The binder covers a mostly helical surface of a SiaC family regulatory phosphoprotein domain-containing protein from Cytophagales. Aromatic and aliphatic side chains on this surface lie between a group of aspartates, met by the heavy chain of an antibody Fv, and a pair of lysines, met by its light chain. All structures and outcomes described here come from comparing computed models, and none is measured.

Target sequence: MMEELFVEETDTTPQVHFNPEEGSIEIKGISIPEDAEAFYNPILADLQAYIEDEPKAQTNVLFKLVYINTGTSAMVAKLIKIVEALEEKENCEINITWYYEEEDEDMKDLGDYFSSFTELVFDFIPMEEIE

Starting binder: VH: QVQLVQSGAEVKKPGASVKVSCKASGYTFTKLFMSWVRQAPGQGLEWMGVIISETLQFYAQKLQGRVTMTTDTSTSTAYMELRSLRSDDTAVYYCARILKLLRLVWGQGTTVTVSS VL: DIQMTQSPSSLSASVGDRVTITCRASEDILNLFSWYQQKPGKAPKLLIYAADKLETGVPSRFSGSGSGTDFTLTISSLQPEDFATYYCQQNQVVSTFGQGTKLEIK

A model of the two together, with the target as the first chain:
Amino acid sequence: MMEELFVEETDTTPQVHFNPEEGSIEIKGISIPEDAEAFYNPILADLQAYIEDEPKAQTNVLFKLVYINTGTSAMVAKLIKIVEALEEKENCEINITWYYEEEDEDMKDLGDYFSSFTELVFDFIPMEEIE
Amino acid sequence: QVQLVQSGAEVKKPGASVKVSCKASGYTFTKLFMSWVRQAPGQGLEWMGVIISETLQFYAQKLQGRVTMTTDTSTSTAYMELRSLRSDDTAVYYCARILKLLRLVWGQGTTVTVSS
Amino acid sequence: DIQMTQSPSSLSASVGDRVTITCRASEDILNLFSWYQQKPGKAPKLLIYAADKLETGVPSRFSGSGSGTDFTLTISSLQPEDFATYYCQQNQVVSTFGQGTKLEIK
């Protein structure tokens, strides 16, 4: 049985809430870690294990990012390609939602760019502010 | 049916700058994501960077500080400017449009020669 | 930066031979990987994307395999027009190319 993962935000790392019982992962806030692999690899490993075990009929990935650095962008790319495997699972559906602040055209364009990494279709949701 | 047409060959002296243009034509109504790649004579391909938006670019670390990538969406044209040219910047410079699943469509290349 | 190491650096083969070129990434890149063919004086041409998917218009004698760190390009029966240099590429956000493999016809 996979455990829920909750990582509190810091000045340089986002809040991460992975709930395997609900089939959801949310990444929220500023992500500028000095060592992005050290921060993200444990999260990616848990997500990989969830996908290889008995994933839920619906899996929801929510990106609520305010700022990211180059290291984070590579980890986001890996996360997207990892969850893409759910398309091959019988009776599994994967939804990727990219949230962005309405005035942040760069974050919207970044989400559009990441959507080009996969055949998965992203939902884009504008917000007044990401808290 | 996306086509990329680059500006013509350039001859520059060390210390100068060069700005190469890359115009996308054909059936295009999405954002213009453009990568730039160069190839010195007899050498392999060297990735230079990618432009995602007017203010969002990722550059190869080797070129950081000397390269600027811009776009003009009204003319569907991407630009790459390389400053403080050195003789080892002599190369063919390619633009490459990034499509779904990161498939690249390449321009014809622009030869830049840097010589005294 | 992720290093992409191709093997061999050059190779000579005859028309009709089976040719295999490999590429190794310094870290796991999943299937964010492509193969290109380049002929002298020409821009590179995409052959394989997503590690194993054949680009439209590329002959079926070309195939790609692998994931993670080890990738292979195979030409099942070499043709005269396959004389070229072949490059692998990883492409997450920052991208790198392998050093190239020059394929010469005996």

Numbering is sequential along each chain and follows no antibody scheme. Binder residues are marked heavy or light, and all others belong to the target. Each variant is made from and compared with the template, the best design so far, which is initially the starting binder.

Heavy K31T replaces a CDR-H1 lysine that lies against Asp109 and forms a salt bridge with it. Predicted affinity is essentially unchanged. The threonine makes no lasting contact with the target, which suggests that the salt bridge contributes little, as is common for ion pairs exposed to water.

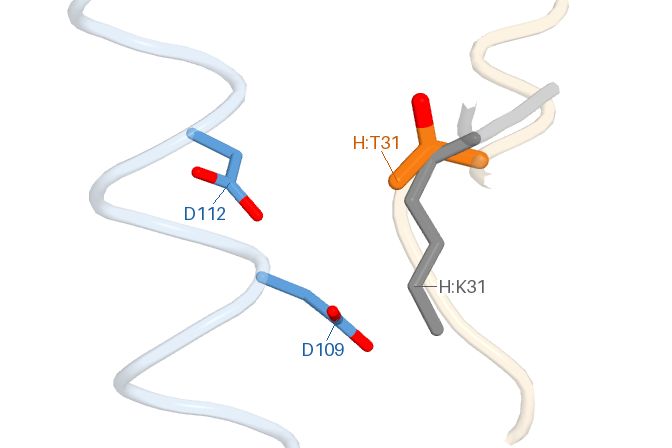
Heavy K31T is shown with the old side chain in gray, the new one in orange, and target Asp109 and Asp112 in blue. Dashes in these pictures mark polar contacts in a single prediction; the discussion ignores those that don't recur across predictions.

In heavy L102A + light D28R, the original leucine rests on Phe117 and shares a backbone hydrogen bond with Ser116, while the aspartate's backbone bonds to Lys78. The modelled interface deteriorates. The alanine only grazes Ser116, the arginine finds no stable partner, and several other contacts rearrange. Lost nonpolar cover of Phe117 and a positive charge near Lys78 are both plausible causes.

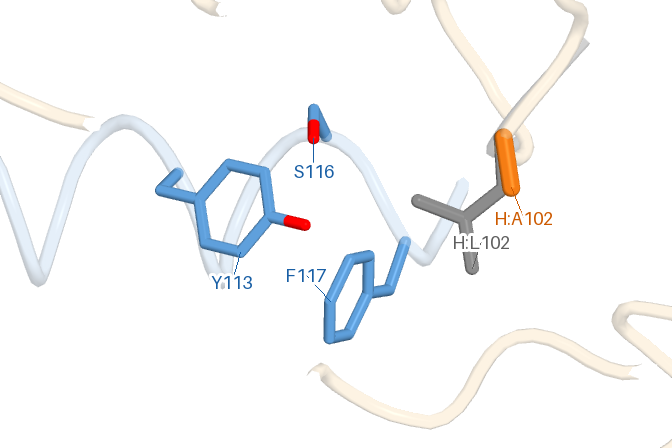
Heavy L102A is shown with target Tyr113, Ser116 and Phe117.

Light N31M alters a CDR-L1 asparagine in marginal contact with Lys81. The mutation is expected to reduce affinity. Methionine touches Lys81 just as faintly, so the contacts do not explain the loss.

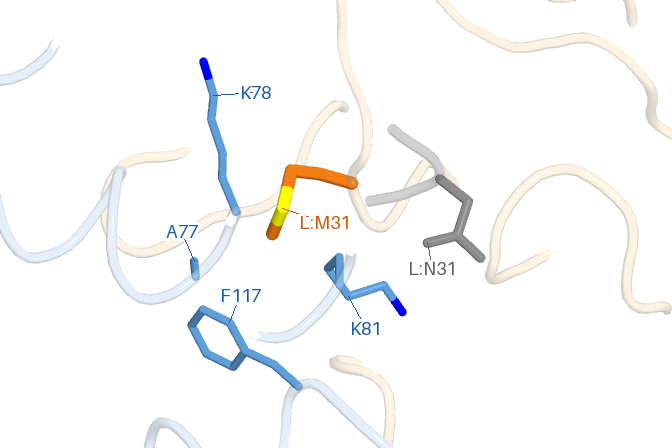
Light N31M appears beside target Ala77, Lys78, Lys81 and Phe117.

Heavy I98Y exchanges a CDR-H3 isoleucine that sits against Tyr113. Predicted affinity decreases. The new tyrosine still meets Tyr113, but heavy Lys100 loses contact with Glu119, so the larger ring may disturb the loop without adding a partner.

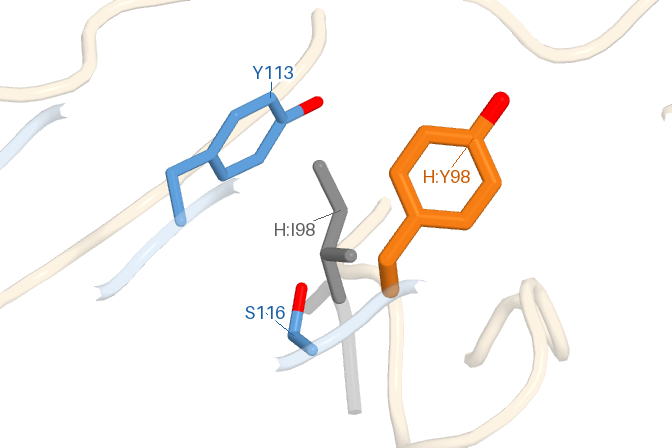
Heavy I98Y is drawn with target Tyr113 and Ser116.

Heavy I52K changes a CDR-H2 isoleucine nestled among Asp109, Leu110 and Tyr113. The modelled interface deteriorates sharply, and the binder can no longer be placed reliably. Despite the nearby aspartate, burying a charge against leucine and tyrosine probably costs more than an ion pair could repay.

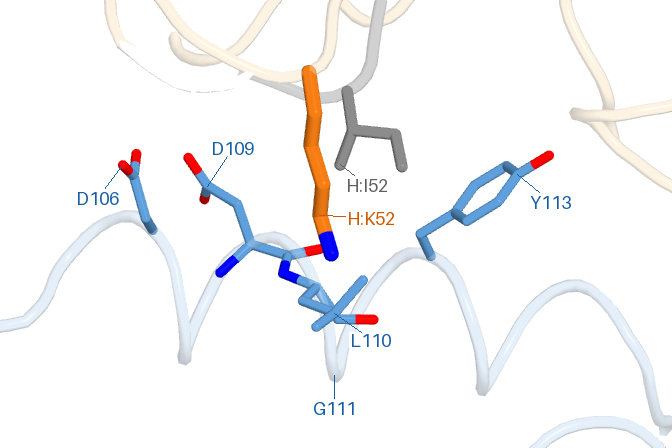
Heavy I52K is overlaid on the template's pose near target Asp106, Asp109, Leu110 and Tyr113.

Heavy L101M + light L32E replaces two leucines. The heavy one contacts Thr118 and Glu119 and bonds backbone to backbone with Ser116, and the light one lies against Lys81. A large decrease in predicted affinity follows, leaving no dependable binding geometry. Glutamate might pair with the tip of Lys81 but would be a poor match for its hydrocarbon stem, although either mutation could be responsible.

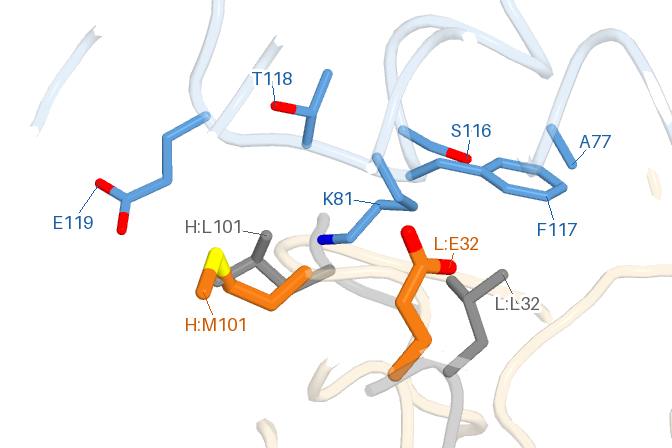
Heavy L101M + light L32E is overlaid on the template's pose with target Lys81, Ser116, Phe117, Thr118 and Glu119.

Light E27R reverses the charge of a CDR-L1 glutamate close to the similarly charged Glu37. Predicted affinity decreases greatly, and the model settles on no clear pose. Relief of the apparent repulsion would suggest the opposite result, so this contact offers no explanation.

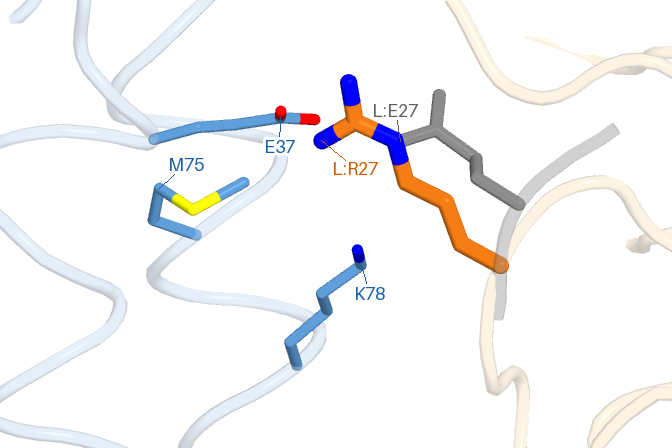
Light E27R is superimposed on the template's pose beside target Glu37, Met75 and Lys78.

Heavy I52K + light L30M again replaces the isoleucine touching Asp109, Leu110 and Tyr113, now along with a leucine that rests on Lys78. The pair is expected to reduce affinity severely. Placement is again uncertain, and since heavy I52K does this alone, little can be inferred about the methionine.

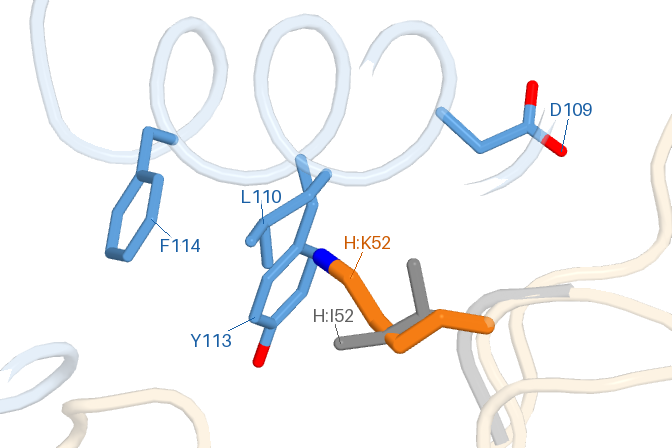
Heavy I52K from the double variant is superimposed on the template's pose with target Asp109, Leu110, Tyr113 and Phe114.

Heavy K31R substitutes arginine for the lysine paired with Asp109. The modelled interface is about as good as the template's. Arginine forms salt bridges with both Asp109 and Asp112 and leans on the latter. Neither removing nor adding a bridge matters much here, which points to a tolerant position, and the lysine stays.

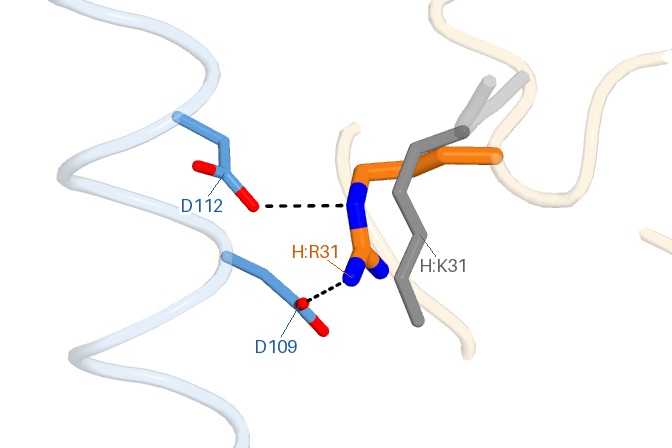
Heavy K31R is shown with target Asp109 and Asp112.

Light Q92M changes a CDR-L3 glutamine that only brushes Ala74, Lys78, Tyr113 and Phe117. Predicted affinity increases, and this variant becomes the template. Methionine settles against Lys78, light Leu32 and light Val93 gain contact with Phe117, and heavy Phe58 reaches Ser73. A flexible nonpolar side chain probably suits the lysine stem and its hydrophobic neighbours better than an amide does.

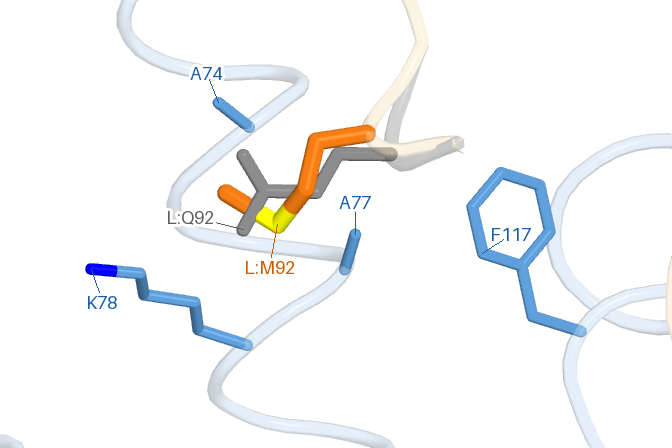
Light Q92M appears among target Ala74, Ala77, Lys78 and Phe117.

Heavy F58D + heavy L102S replaces the ring lying on Thr70 and Ser73 and the leucine engaging Ser116 and Phe117. The modelled interface deteriorates. Aspartate hydrogen-bonds to Thr70, serine scarcely reaches Ser116 or Phe117, and heavy Lys31 gains a salt bridge to Asp112. The new polar contacts apparently fail to make up for lost packing, though the two mutations cannot be separated.

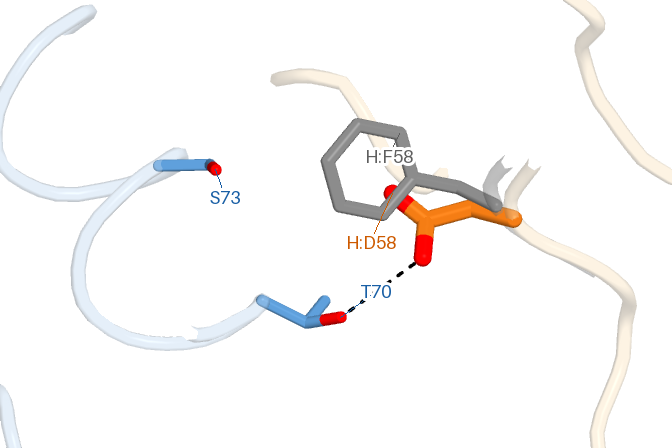
Heavy F58D is drawn with target Thr70 and Ser73.

Light D28E lengthens the acidic residue whose backbone bonds to Lys78. Predicted affinity holds steady, and the template is retained. The bond persists, as is reasonable for a main-chain interaction, and light Leu30 picks up a contact with Ile82 without evident benefit.

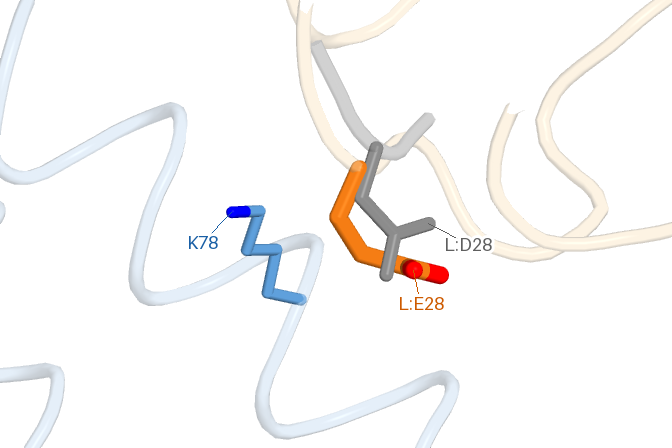
Light D28E is shown beside target Lys78.

Heavy L99I + heavy L102M alters two CDR-H3 leucines, the first just reaching Ser116 and the second bonding to it while covering Phe117. No appreciable change in affinity is expected, and neither mutation is carried forward. Isoleucine remains peripheral, while methionine keeps the backbone bond and contacts Tyr113, Ser116 and Phe117. Set beside the alanine and serine variants, this suggests that heavy position 102 prefers a sizeable nonpolar side chain, although it is never changed alone.

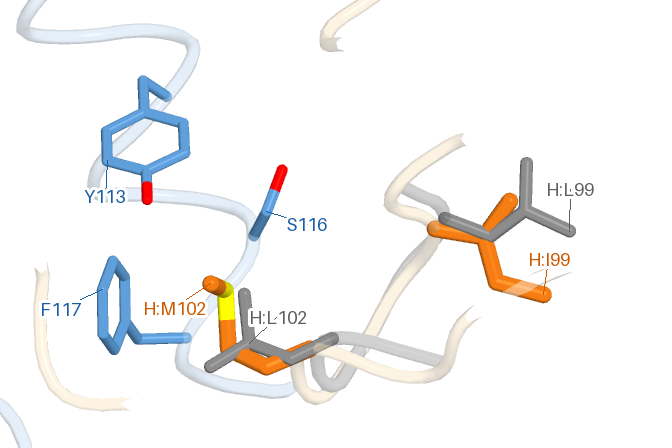
Heavy L99I + heavy L102M appears with target Tyr113, Ser116 and Phe117.

Heavy L101I + light M92Q changes the leucine engaging Ser116, Thr118 and Glu119 and returns the methionine on Lys78 to glutamine. The modelled interface deteriorates markedly. Isoleucine preserves the leucine's contacts, whereas glutamine lies on Ala74 instead of Lys78, and contacts elsewhere with Ser73, Lys81 and Glu119 disappear. The reversion probably contributes, but the loss exceeds the earlier gain, so the β-branched isoleucine may also carry a cost.

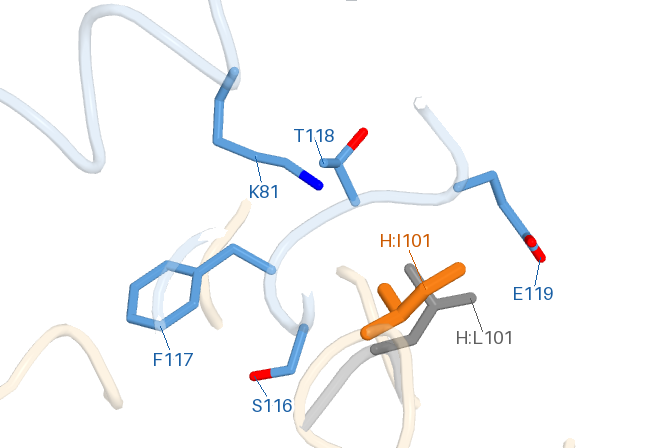
Heavy L101I is drawn with target Lys81, Ser116, Phe117, Thr118 and Glu119.

Light D28E + light N91D affects the aspartate bonded through its backbone to Lys78 and an asparagine that skims Phe117. Predicted affinity decreases steeply. The glutamate now hardly touches Lys78, the new aspartate has no persistent contact, and heavy Leu102 loses its backbone bond to Ser116. Because light D28E alone is neutral, light N91D is the likelier cause, perhaps by placing an unpaired charge near the aromatic patch.

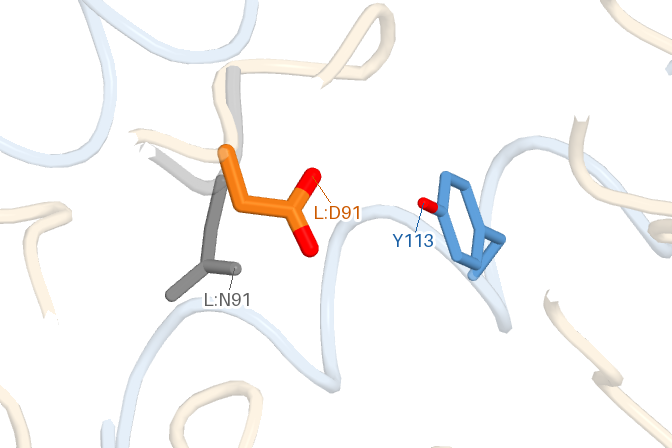
Light N91D is shown with target Tyr113.

Heavy T55D + light L30F replaces a threonine hydrogen-bonded to Asp106 and a leucine lying across Lys78 and Lys81. The combination is expected to enhance affinity, and both mutations enter the template. Phenylalanine spans Lys78, Lys81 and Ile82, while aspartate trades the hydrogen bond for a like charge near Asp106. Light Asp28 also loses its bond to Lys78, and heavy Lys100 its contact with Glu119. Broader packing by the ring could outweigh these losses, but neither mutation is tested alone.

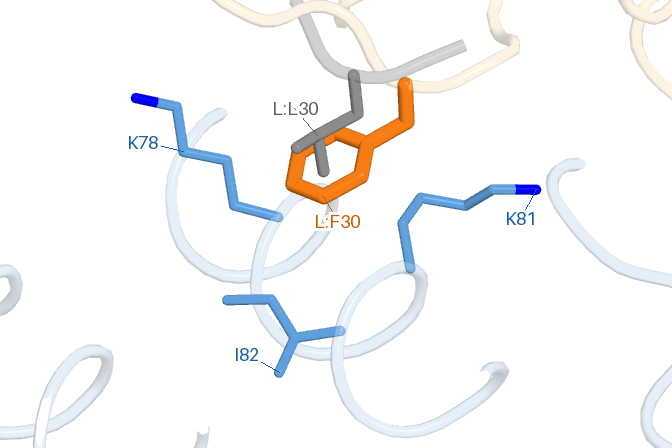
Light L30F appears with target Lys78, Lys81 and Ile82.

Heavy K100H changes the CDR-H3 lysine that hydrogen-bonds to the backbone of Ser115 and Thr118. The modelled interface deteriorates substantially. The binder shifts, leaving histidine in faint contact with Asp106 and separating heavy Ile52 from Leu110 and light Met92 from Ala74. Lysine's long, charged side chain probably anchors the loop on carbonyls at the end of the helix, a role that the shorter, mostly neutral histidine would fill poorly.

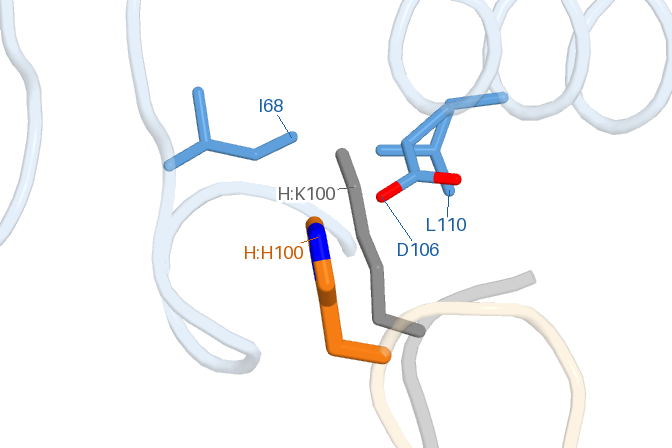
Heavy K100H is shown with the template laid onto the variant's pose, near target Ile68, Asp106 and Leu110.

The best design overall is heavy T55D + light L30F + light Q92M. Its interface is modelled with confidence, and its predicted affinity is far above that of the starting binder.

Final binder: VH: QVQLVQSGAEVKKPGASVKVSCKASGYTFTKLFMSWVRQAPGQGLEWMGVIISEDLQFYAQKLQGRVTMTTDTSTSTAYMELRSLRSDDTAVYYCARILKLLRLVWGQGTTVTVSS VL: DIQMTQSPSSLSASVGDRVTITCRASEDIFNLFSWYQQKPGKAPKLLIYAADKLETGVPSRFSGSGSGTDFTLTISSLQPEDFATYYCQQNMVVSTFGQGTKLEIK

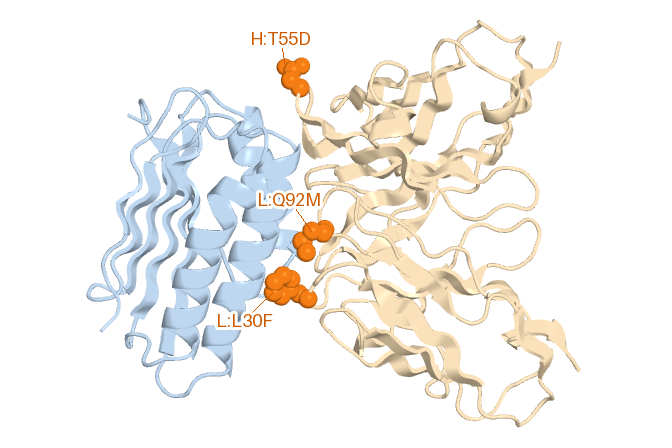
The whole final complex is shown with the target in pale blue, the binder in pale orange, and side chains that differ from the start as orange spheres.

Against this target, the predictions favor nonpolar packing held in place by hydrogen bonds to the target's backbone. On the heavy chain, that means an aliphatic residue at position 52 against Leu110 and Tyr113, and lysine at position 100 reaching Ser115 and Thr118. Heavy Leu101 and heavy Leu102 bond to Ser116 through their backbones, and the latter covers Phe117, a task that methionine also appears able to perform. On the light chain, the models favor meeting the target's lysines with hydrophobic groups: light Met92 on Ala74 and Lys78, light Leu32 on Lys81 and Phe117, and, in combination with heavy Asp55, light Phe30 across Lys78, Lys81 and Ile82.

The predictions disfavor lysine at heavy 52, tyrosine at heavy 98, histidine at heavy 100, arginine at light 27 and methionine at light 31. With less certainty, since the evidence comes from paired mutations, they also disfavor small residues at heavy 102, replacement of heavy Leu101, and acidic residues at heavy 58, light 32 or light 91. Simple charge matching is a poor guide here, as an extra salt bridge from heavy 31 brings no predicted gain and the best design keeps like charges near both Glu37 and Asp106.